# Substitutions in a nanobody against a histidine triad protein

The target was a histidine triad (HIT) protein from Gammaproteobacteria.

Target sequence: MKIDDRLLADCHHLGTLERATVLLHRHAAVGWLILVPDTDAQDWHELDDAECQRVNEQIRALCGWAADWFDADKMNVATLGNQVAQMHIHIIARQKTDACWPGPVWGQLPEHDIGYDATSVSGLRSALARDLRLVTEHDA

Starting nanobody (VHH), numbered sequentially rather than by an antibody scheme: QLQLVESGGGLVQAGGSLRLSCTASGSTSNMGWFRQGPGKEREFVAVISWSGRLIYYVDSVKGRFTISRDNAKNTLYLQMNSLKSEDTAVYYCAAHPKGSFAGFYWGKGTRVTVSS

A model of the two together, with the target as the first chain:
Amino acid sequence: MKIDDRLLADCHHLGTLERATVLLHRHAAVGWLILVPDTDAQDWHELDDAECQRVNEQIRALCGWAADWFDADKMNVATLGNQVAQMHIHIIARQKTDACWPGPVWGQLPEHDIGYDATSVSGLRSALARDLRLVTEHDA
Amino acid sequence: QLQLVESGGGLVQAGGSLRLSCTASGSTSNMGWFRQGPGKEREFVAVISWSGRLIYYVDSVKGRFTISRDNAKNTLYLQMNSLKSEDTAVYYCAAHPKGSFAGFYWGKGTRVTVSS
């Protein structure tokens, strides 16, 4: 599967699940995962039943994991696609103290660059691999 | 600034045990242990989420090491059993401050030497 270059520019590549890729948005002010299903569908209603069930299970698993790892008060799940048409699902761990609360993250994140360091990305990737059987690029 | 202070390192014979502790000066989320052996890069050992439900170990220490935390005391532990010479390293406490996940804050490390 080829992932849109704009998603790759904004994210760390974490690894793959069954016919899906998991990315971590580079902006570390909120815990922000992105699931990219391997599909030609651009919108959710275009998934067939089997794809929809698989994607739903993957979203729920990532939500549960991210809620614990990022100590979330609330999970936000969204798909937009107005700028990048390739289907991608945002899975965002929200805290009542985060910079955007209670609004959505779009258009409200601080402008200054708060990025992950390499060991935090590596720790997150390793934990996902163990808990959700994520296949990392180092496993290939 | 979050500060982390490790203790419990020392010299121990192979097959022995040590318990490392790390006290944080403030609230944390994820905490973990990394180690750096002679001539090696710093490597992941174990991590635990704030709730304690997400716990992960590097394969070489599974079944021998146990990570735990006491959130009331802001303290992280590593119980190291059945120690081997290859466990010799400086052990670093690592933590994400509460609400921040961009980078680990690090302690200064505590040395563990396992003699044969």
């Amino acid at each position: 599967m080829k992932i849109d270059d704009r998603l790759l520019a904004d994210c760390h590549h974490l690894g793959t699940l069954e016919r899906a890729t998991v990315l971590l948005h580079r902006h570390a002010a909120v815990g922000w995962l992105i699931l990219v299903p391997d599909t030609d569908a651009q919108d959710w209603h275009e998934l067939d039943d089997a794809e929809c069930q698989r994607v739903n299970e993957q979203i729920r698993a990532l939500c549960g994991w991210a809620a614990d790892w990022f100590d979330a008060d609330k999970m936000n799940v969204a798909t937009l696609g107005n700028q990048v048409a390739q289907m991608h699902i945002h899975i965002i761990a929200r805290q009542k103290t985060d910079a955007c609360w209670p609004g959505p993250v779009w258009g409200q994140l601080p402008e200054h660059d708060i990025g992950y360091d390499a060991t935090s990305v590596s720790g997150l990737r390793s934990a996902l691999a163990r808990d959700l059987r994520l296949v990392t690029e180092h496993d290939a | 600034q979050l500060q982390l202070v490790e203790s419990g390192g020392g010299l121990v014979q192979a097959g022995g045990s040590l318990r490392l502790s790390c006290t944080a000066s403030g609230s944390t989320s994820n905490m973990g242990w990394f180690r750096q052996g002679p001539g090696k890069e710093r490597e992941f050992v174990a991590v635990i989420s704030w709730s304690g439900r997400l716990i992960y170990y590097v394969d070489s220490v599974k079944g021998r090491f146990t990570i735990s935390r006491d959130n009331a005391k802001n303290t992280l532990y590593l119980q190291m059993n059945s120690l081997k010479s290859e466990d010799t390293a400086v052990y670093y406490c690592a933590a994400h401050p509460k609400g921040s996940f961009a980078g680990f804050y690090w302690g200064k490390g505590t040395r563990v030497t396992v003699s044969s």

All structures and binding effects described here were computed, and none was measured.

## 1. G103S

Taken on its own, G103S appeared to favor predicted binding over the starting design. Binder G103 had only grazed target D117 and S120, whereas the serine formed a hydrogen bond with D117. A small hydroxyl suits a nearby carboxylate, and this bond probably explained the gain. The candidate became the template, the best design so far and the base for further substitutions.

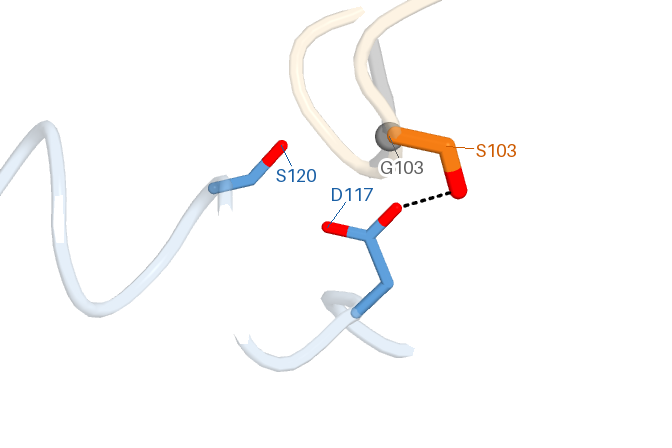
G103S beside target D117 and S120, with the old side chain in gray, the new one in orange and target residues in blue. The close-ups each come from a single predicted structure, whose polar contacts are dashed; the text goes by what most predictions agree on, which may be fewer bonds.

## 2. W50R and L54R

For the candidate with W50R and L54R, predicted affinity was similar to the template's. Binder W50 had made no consistent contact, and R50 only brushed target D71. Binder L54 had rested against target W65, D68 and W69. R54 gave up W69 but added a hydrogen bond to the target G64 backbone and salt bridges to D68 and D131.

The added bonds brought no net advantage, perhaps because lost hydrophobic contact and the cost of stripping water from charged groups offset them. The template was unchanged.

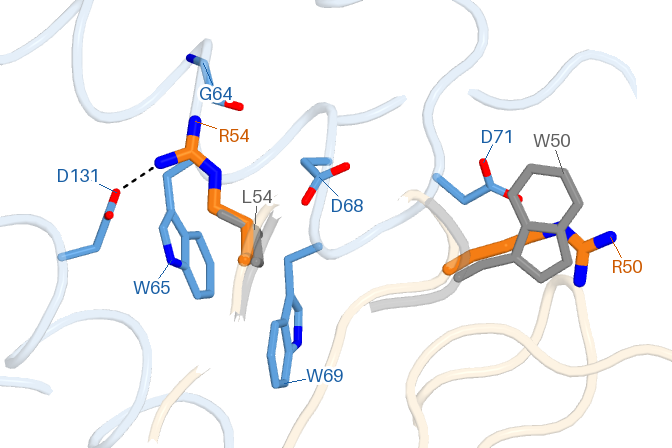
L54R and W50R with target G64, W65, D68, W69, D71 and D131.

## 3. N30Y and R53H

When binding was computed for N30Y with R53H, the candidate bound far less strongly than the template. Binder N30 had lain against target W69 and hydrogen-bonded to its backbone, while binder R53 had formed a salt bridge with target D68.

The candidate could not be placed reliably on the target, so its contacts were unknown. Tyrosine cannot reproduce the geometry of a short amide, and histidine is shorter than arginine and mostly uncharged. Either substitution could have been responsible, and neither was kept.

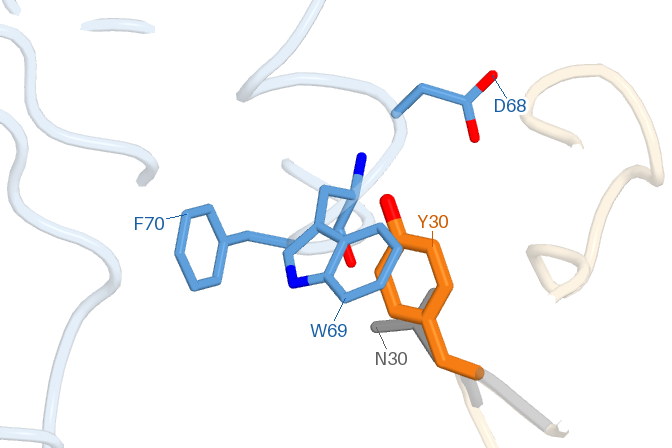
N30Y laid onto the earlier design's pose, with target D68, W69 and F70.

## 4. F101V and A102Y

According to the prediction, the candidate with F101V and A102Y bound far worse than the template. Binder F101 had leaned against target F70, and binder A102 had made backbone hydrogen bonds with target D117 and S120. No dependable arrangement of the new complex emerged. Valine may have offered F70 too little surface, or tyrosine may have crowded a spot where the two backbones met. Both substitutions were dropped.

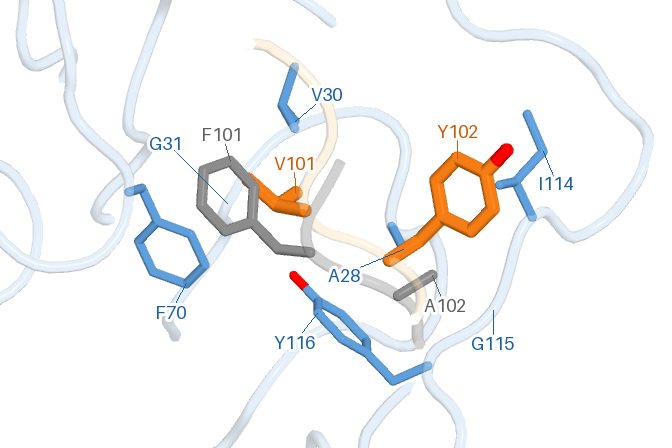
A102Y and F101V with target A28, V30, G31, F70, I114, G115 and Y116.

## 5. V47Y

By itself, V47Y appeared to disfavor modelled binding. Binder V47 had sat against target W69, and the tyrosine kept that contact while also reaching target G123. The contacts did not explain the decline, although a large ring with a polar tip may have fitted this space less comfortably than compact valine. The template retained V47.

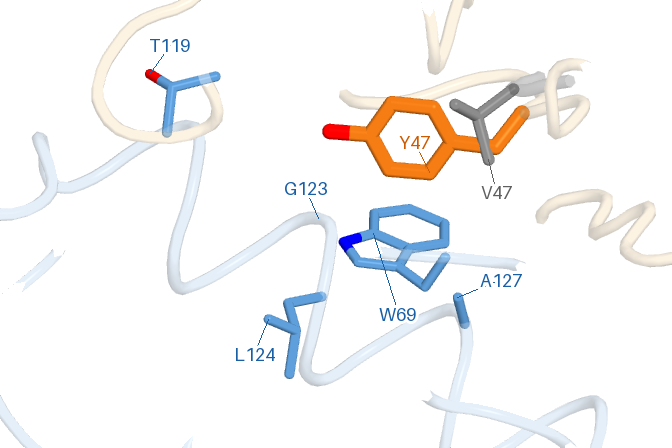
V47Y among target W69, T119, G123, L124 and A127.

## 6. F104I

With F104I, computed affinity for the target was far lower than the template's. Binder F104 had covered target T119 and S120 and made a backbone hydrogen bond to S120. The isoleucine candidate had no well-defined position on the target. A branched aliphatic side chain was possibly a poor replacement for a flat ring lying against these helical residues, and the substitution was discarded.

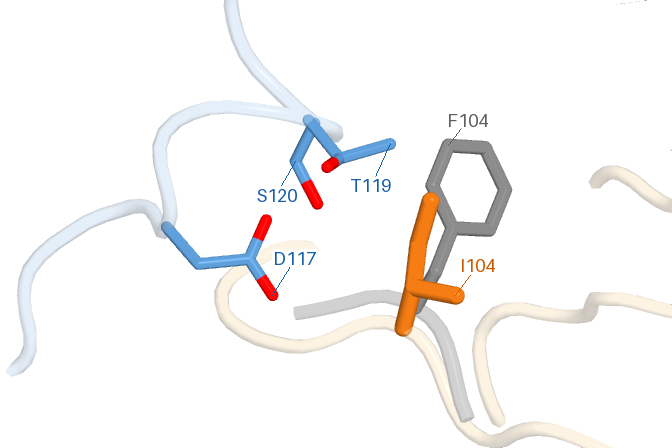
F104I with target D117, T119 and S120.

## 7. F104Y

Assessed for target binding, the F104Y candidate was predicted to bind more strongly than the template. Tyrosine preserved the contacts with target T119 and S120, though the backbone hydrogen bond to S120 disappeared. Elsewhere, binder Y56 gained a hydrogen bond to target W65 and a contact with target W69.

The new hydroxyl had no evident partner, so the benefit may have come from a small resettling of the whole interface. Alongside the isoleucine result, this suggested that position 104 needed an aromatic ring. F104Y joined G103S in the template.

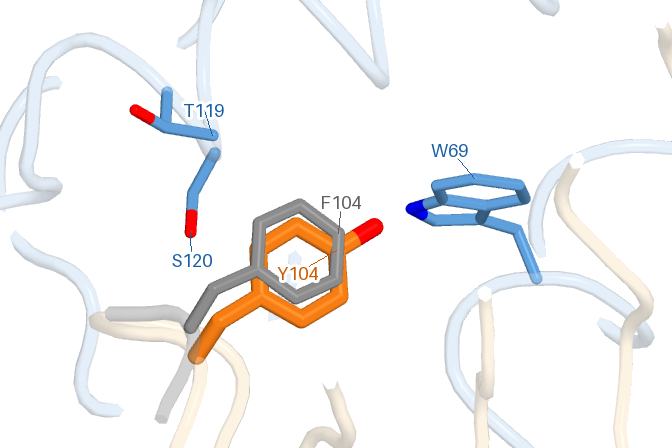
F104Y with target W69, T119 and S120.

## 8. S49D and Y56A

The prediction had the candidate with S49D and Y56A binding much worse than the template. Binder S49 had hydrogen-bonded to target D68. Binder Y56 had bonded to target W65 and spread across W69, A127, R130 and D131.

The new complex was too uncertain to interpret. Aspartate would have put a negative charge beside D68, and alanine would have removed a broad aromatic surface. Both were plausible causes, and the pair was rejected.

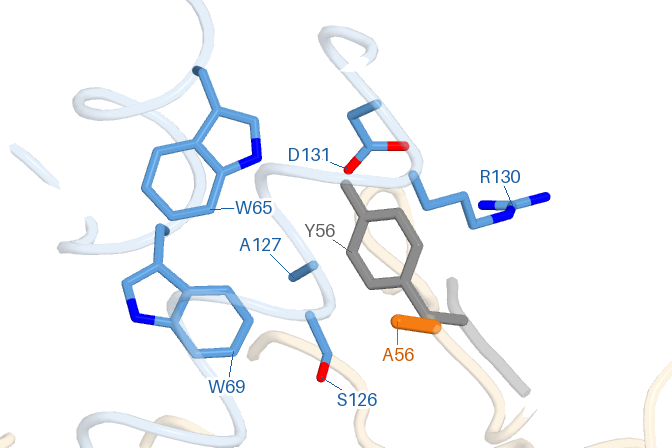
Y56A with target W65, W69, S126, A127, R130 and D131.

## 9. S49N and A102L

Taken together, S49N and A102L appeared to disfavor predicted binding strongly. The substitutions disturbed binder S49, a hydrogen-bond partner of target D68, and binder A102, whose backbone had bonded to target D117 and S120. No trustworthy binding geometry was found. As in candidate 4, a larger residue at 102 accompanied a large loss, which hinted at limited room, but the asparagine could also have been at fault. The template stayed as it was.

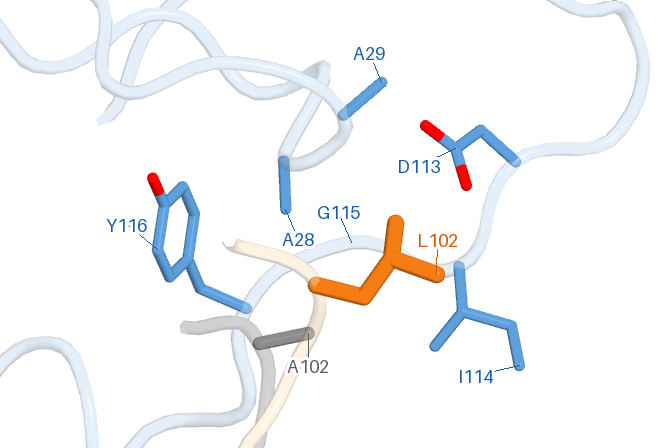
A102L with target A28, A29, D113, I114, G115 and Y116.

## 10. Y56L and F101V

For Y56L with F101V, expected affinity was far below that of the template. Binder L56 touched target S126 and R130 but lacked the tyrosine's hydrogen bond to W65 and its contacts with W69, A127 and D131. Binder V101 still met target F70, as the phenylalanine had, and binder L54 picked up a contact with target D131.

The visible losses centered on position 56, although a smaller side chain against F70 may have contributed. Neither substitution was carried forward.

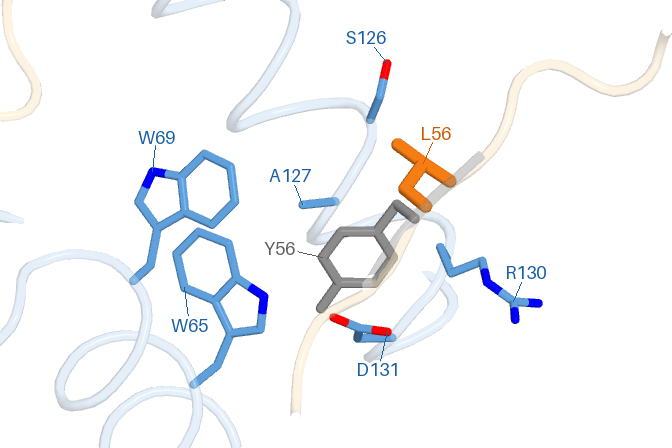
Y56L with target W65, W69, S126, A127, R130 and D131.

## 11. Y104R

When its binding was modelled, the Y104R candidate held the target far less strongly than the template did. Binder Y104 had rested on target T119 and S120, while the arginine candidate could not be positioned with any certainty. Target D117 was nearby, but a possible charge partner apparently did not make up for the missing ring. Y104 was retained.

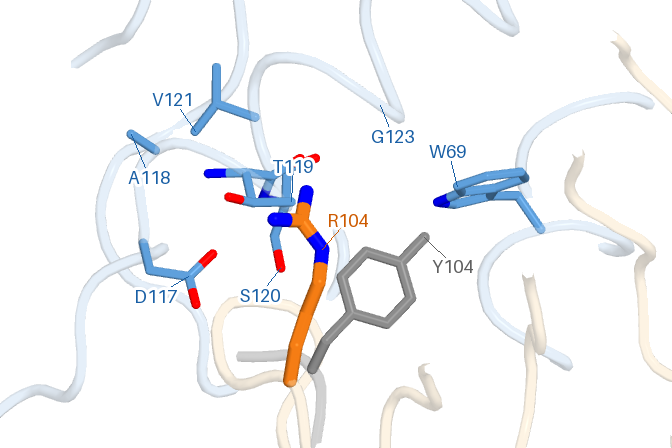
Y104R laid onto the earlier design's pose, with target W69, D117, A118, T119, S120, V121 and G123.

## 12. N30D and F101L

By the prediction, the candidate with N30D and F101L bound far worse than the template. It yielded no reliable structure from which to read contacts. Binder N30 had hydrogen-bonded to the target W69 backbone, and if its amide was the donor, aspartate could not have replaced it. Leucine at binder position 101 remained hydrophobic but lacked the ring that had met target F70. The two effects could not be separated, and both substitutions were set aside.

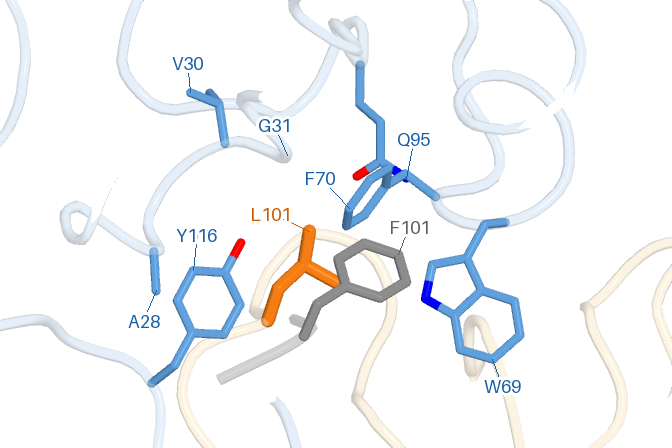
F101L with target A28, V30, G31, W69, F70, Q95 and Y116.

## 13. W50R

On its own, W50R appeared to favor computed binding. Both tryptophan and arginine made only glancing contact with target D71, and binder K98 lost its salt bridge to that residue. The contacts therefore did not account for the improvement. One possibility was longer-range attraction between the arginine and this acidic part of the target. W50R entered the template alongside G103S and F104Y.

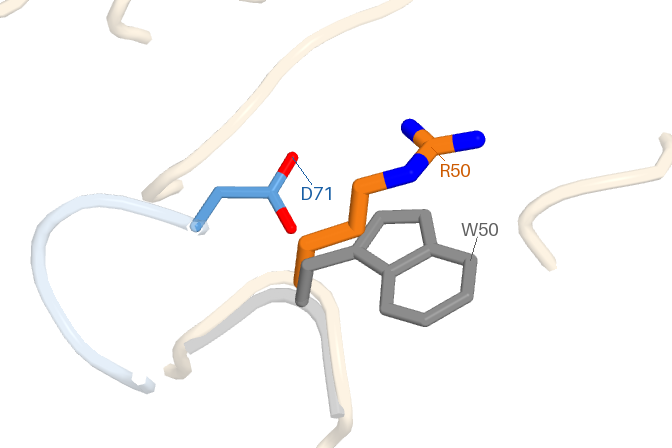
W50R beside target D71.

## 14. S49T and L54R

With S49T and L54R, predicted affinity was higher than the template's. Binder T49 kept the serine's hydrogen bond to target D68 and added close contact with D68 and W69, consistent with its extra methyl group. Binder R54 stayed against target W65 and D68, again trading the leucine's W69 contact for a hydrogen bond to the G64 backbone and salt bridges to D68 and D131.

L54R had brought no net gain when paired with W50R in candidate 2. Here threonine may have restored contact with W69, but Y104 was also present and neither new substitution was tested alone. Both were kept.

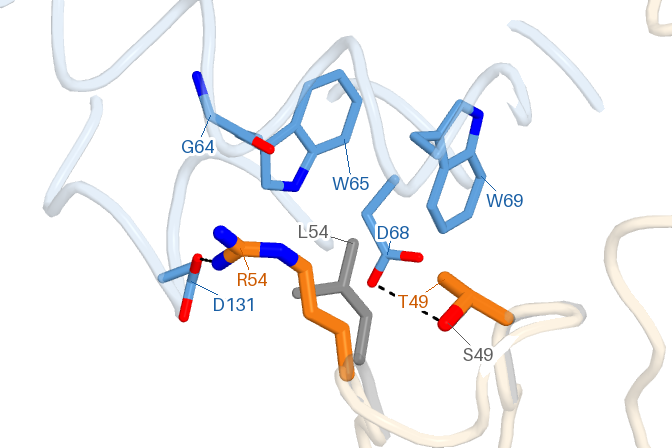
L54R and S49T with target G64, W65, D68, W69 and D131.

## 15. N30Y

Evaluated against the target, the N30Y candidate was predicted to bind much less strongly than the template. Binder Y30 still touched target W69 but lost the asparagine's hydrogen bond to its backbone. Contacts also shifted elsewhere: binder F101 reached target V30 and Y116, binder Y104 gained a backbone hydrogen bond to target D117, and binder A102 lost its bond to target S120.

The new contacts apparently did not compensate for the lost bonds. N30Y alone might thus have explained candidate 3, leaving the effect of R53H unknown. The template kept N30.

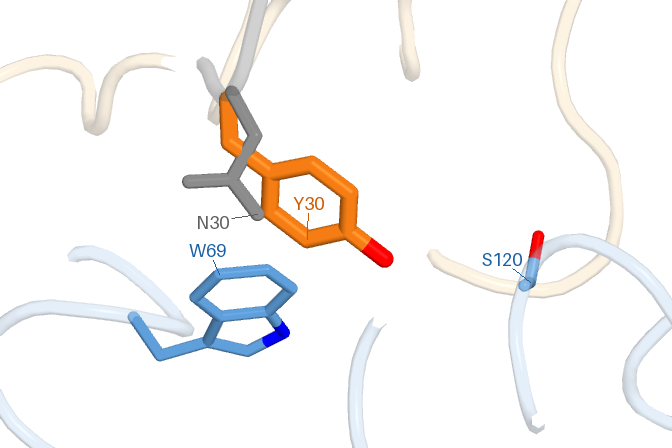
N30Y with target W69 and S120.

## Final design

Candidate 14 was the best overall. It carried S49T, W50R, L54R, G103S and F104Y, had a confidently modelled interface, and was predicted to bind far better than the starting nanobody.

Final sequence: QLQLVESGGGLVQAGGSLRLSCTASGSTSNMGWFRQGPGKEREFVAVITRSGRRIYYVDSVKGRFTISRDNAKNTLYLQMNSLKSEDTAVYYCAAHPKGSFASYYWGKGTRVTVSS

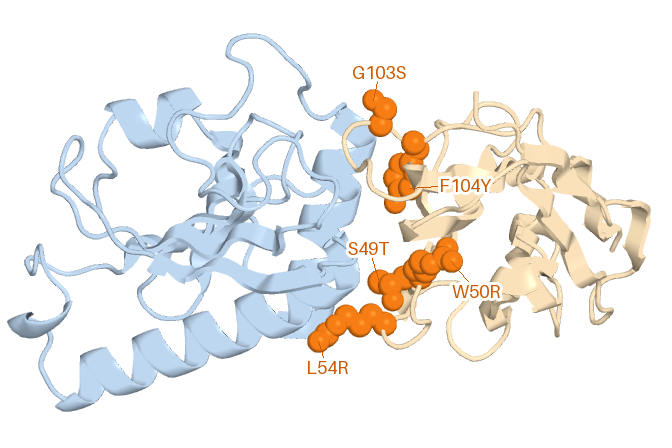
The whole final complex, with the target in pale blue, the binder in pale orange and the side chains that differ from the start as orange spheres.

## What this target wants from a binder

Around the target's acidic D68 and D131, the predictions favored hydrogen-bond donors and positive charge. The binder supplied small hydroxyl side chains at T49 and S51 and arginines at 53 and 54, with T49 and R54 supported only as a pair. Arginine was also preferred to tryptophan at binder position 50, despite little direct contact.

Against the target's aromatic W65, W69 and F70, the favored binder had a short amide at N30, a compact hydrophobic side chain at V47, and rings at Y56 and F101. Along target D117 to S120, it had a small A102 bonding through its backbone, a hydroxyl at S103 and an aromatic residue at 104, with tyrosine the best of those tried.

The predictions argued directly against tyrosine at binder positions 30 and 47, and against isoleucine or arginine at 104. On the weaker evidence of paired substitutions, they also discouraged removing the rings at 56 and 101, enlarging 102, or placing aspartate at 30, aspartate or asparagine at 49, or histidine at 53.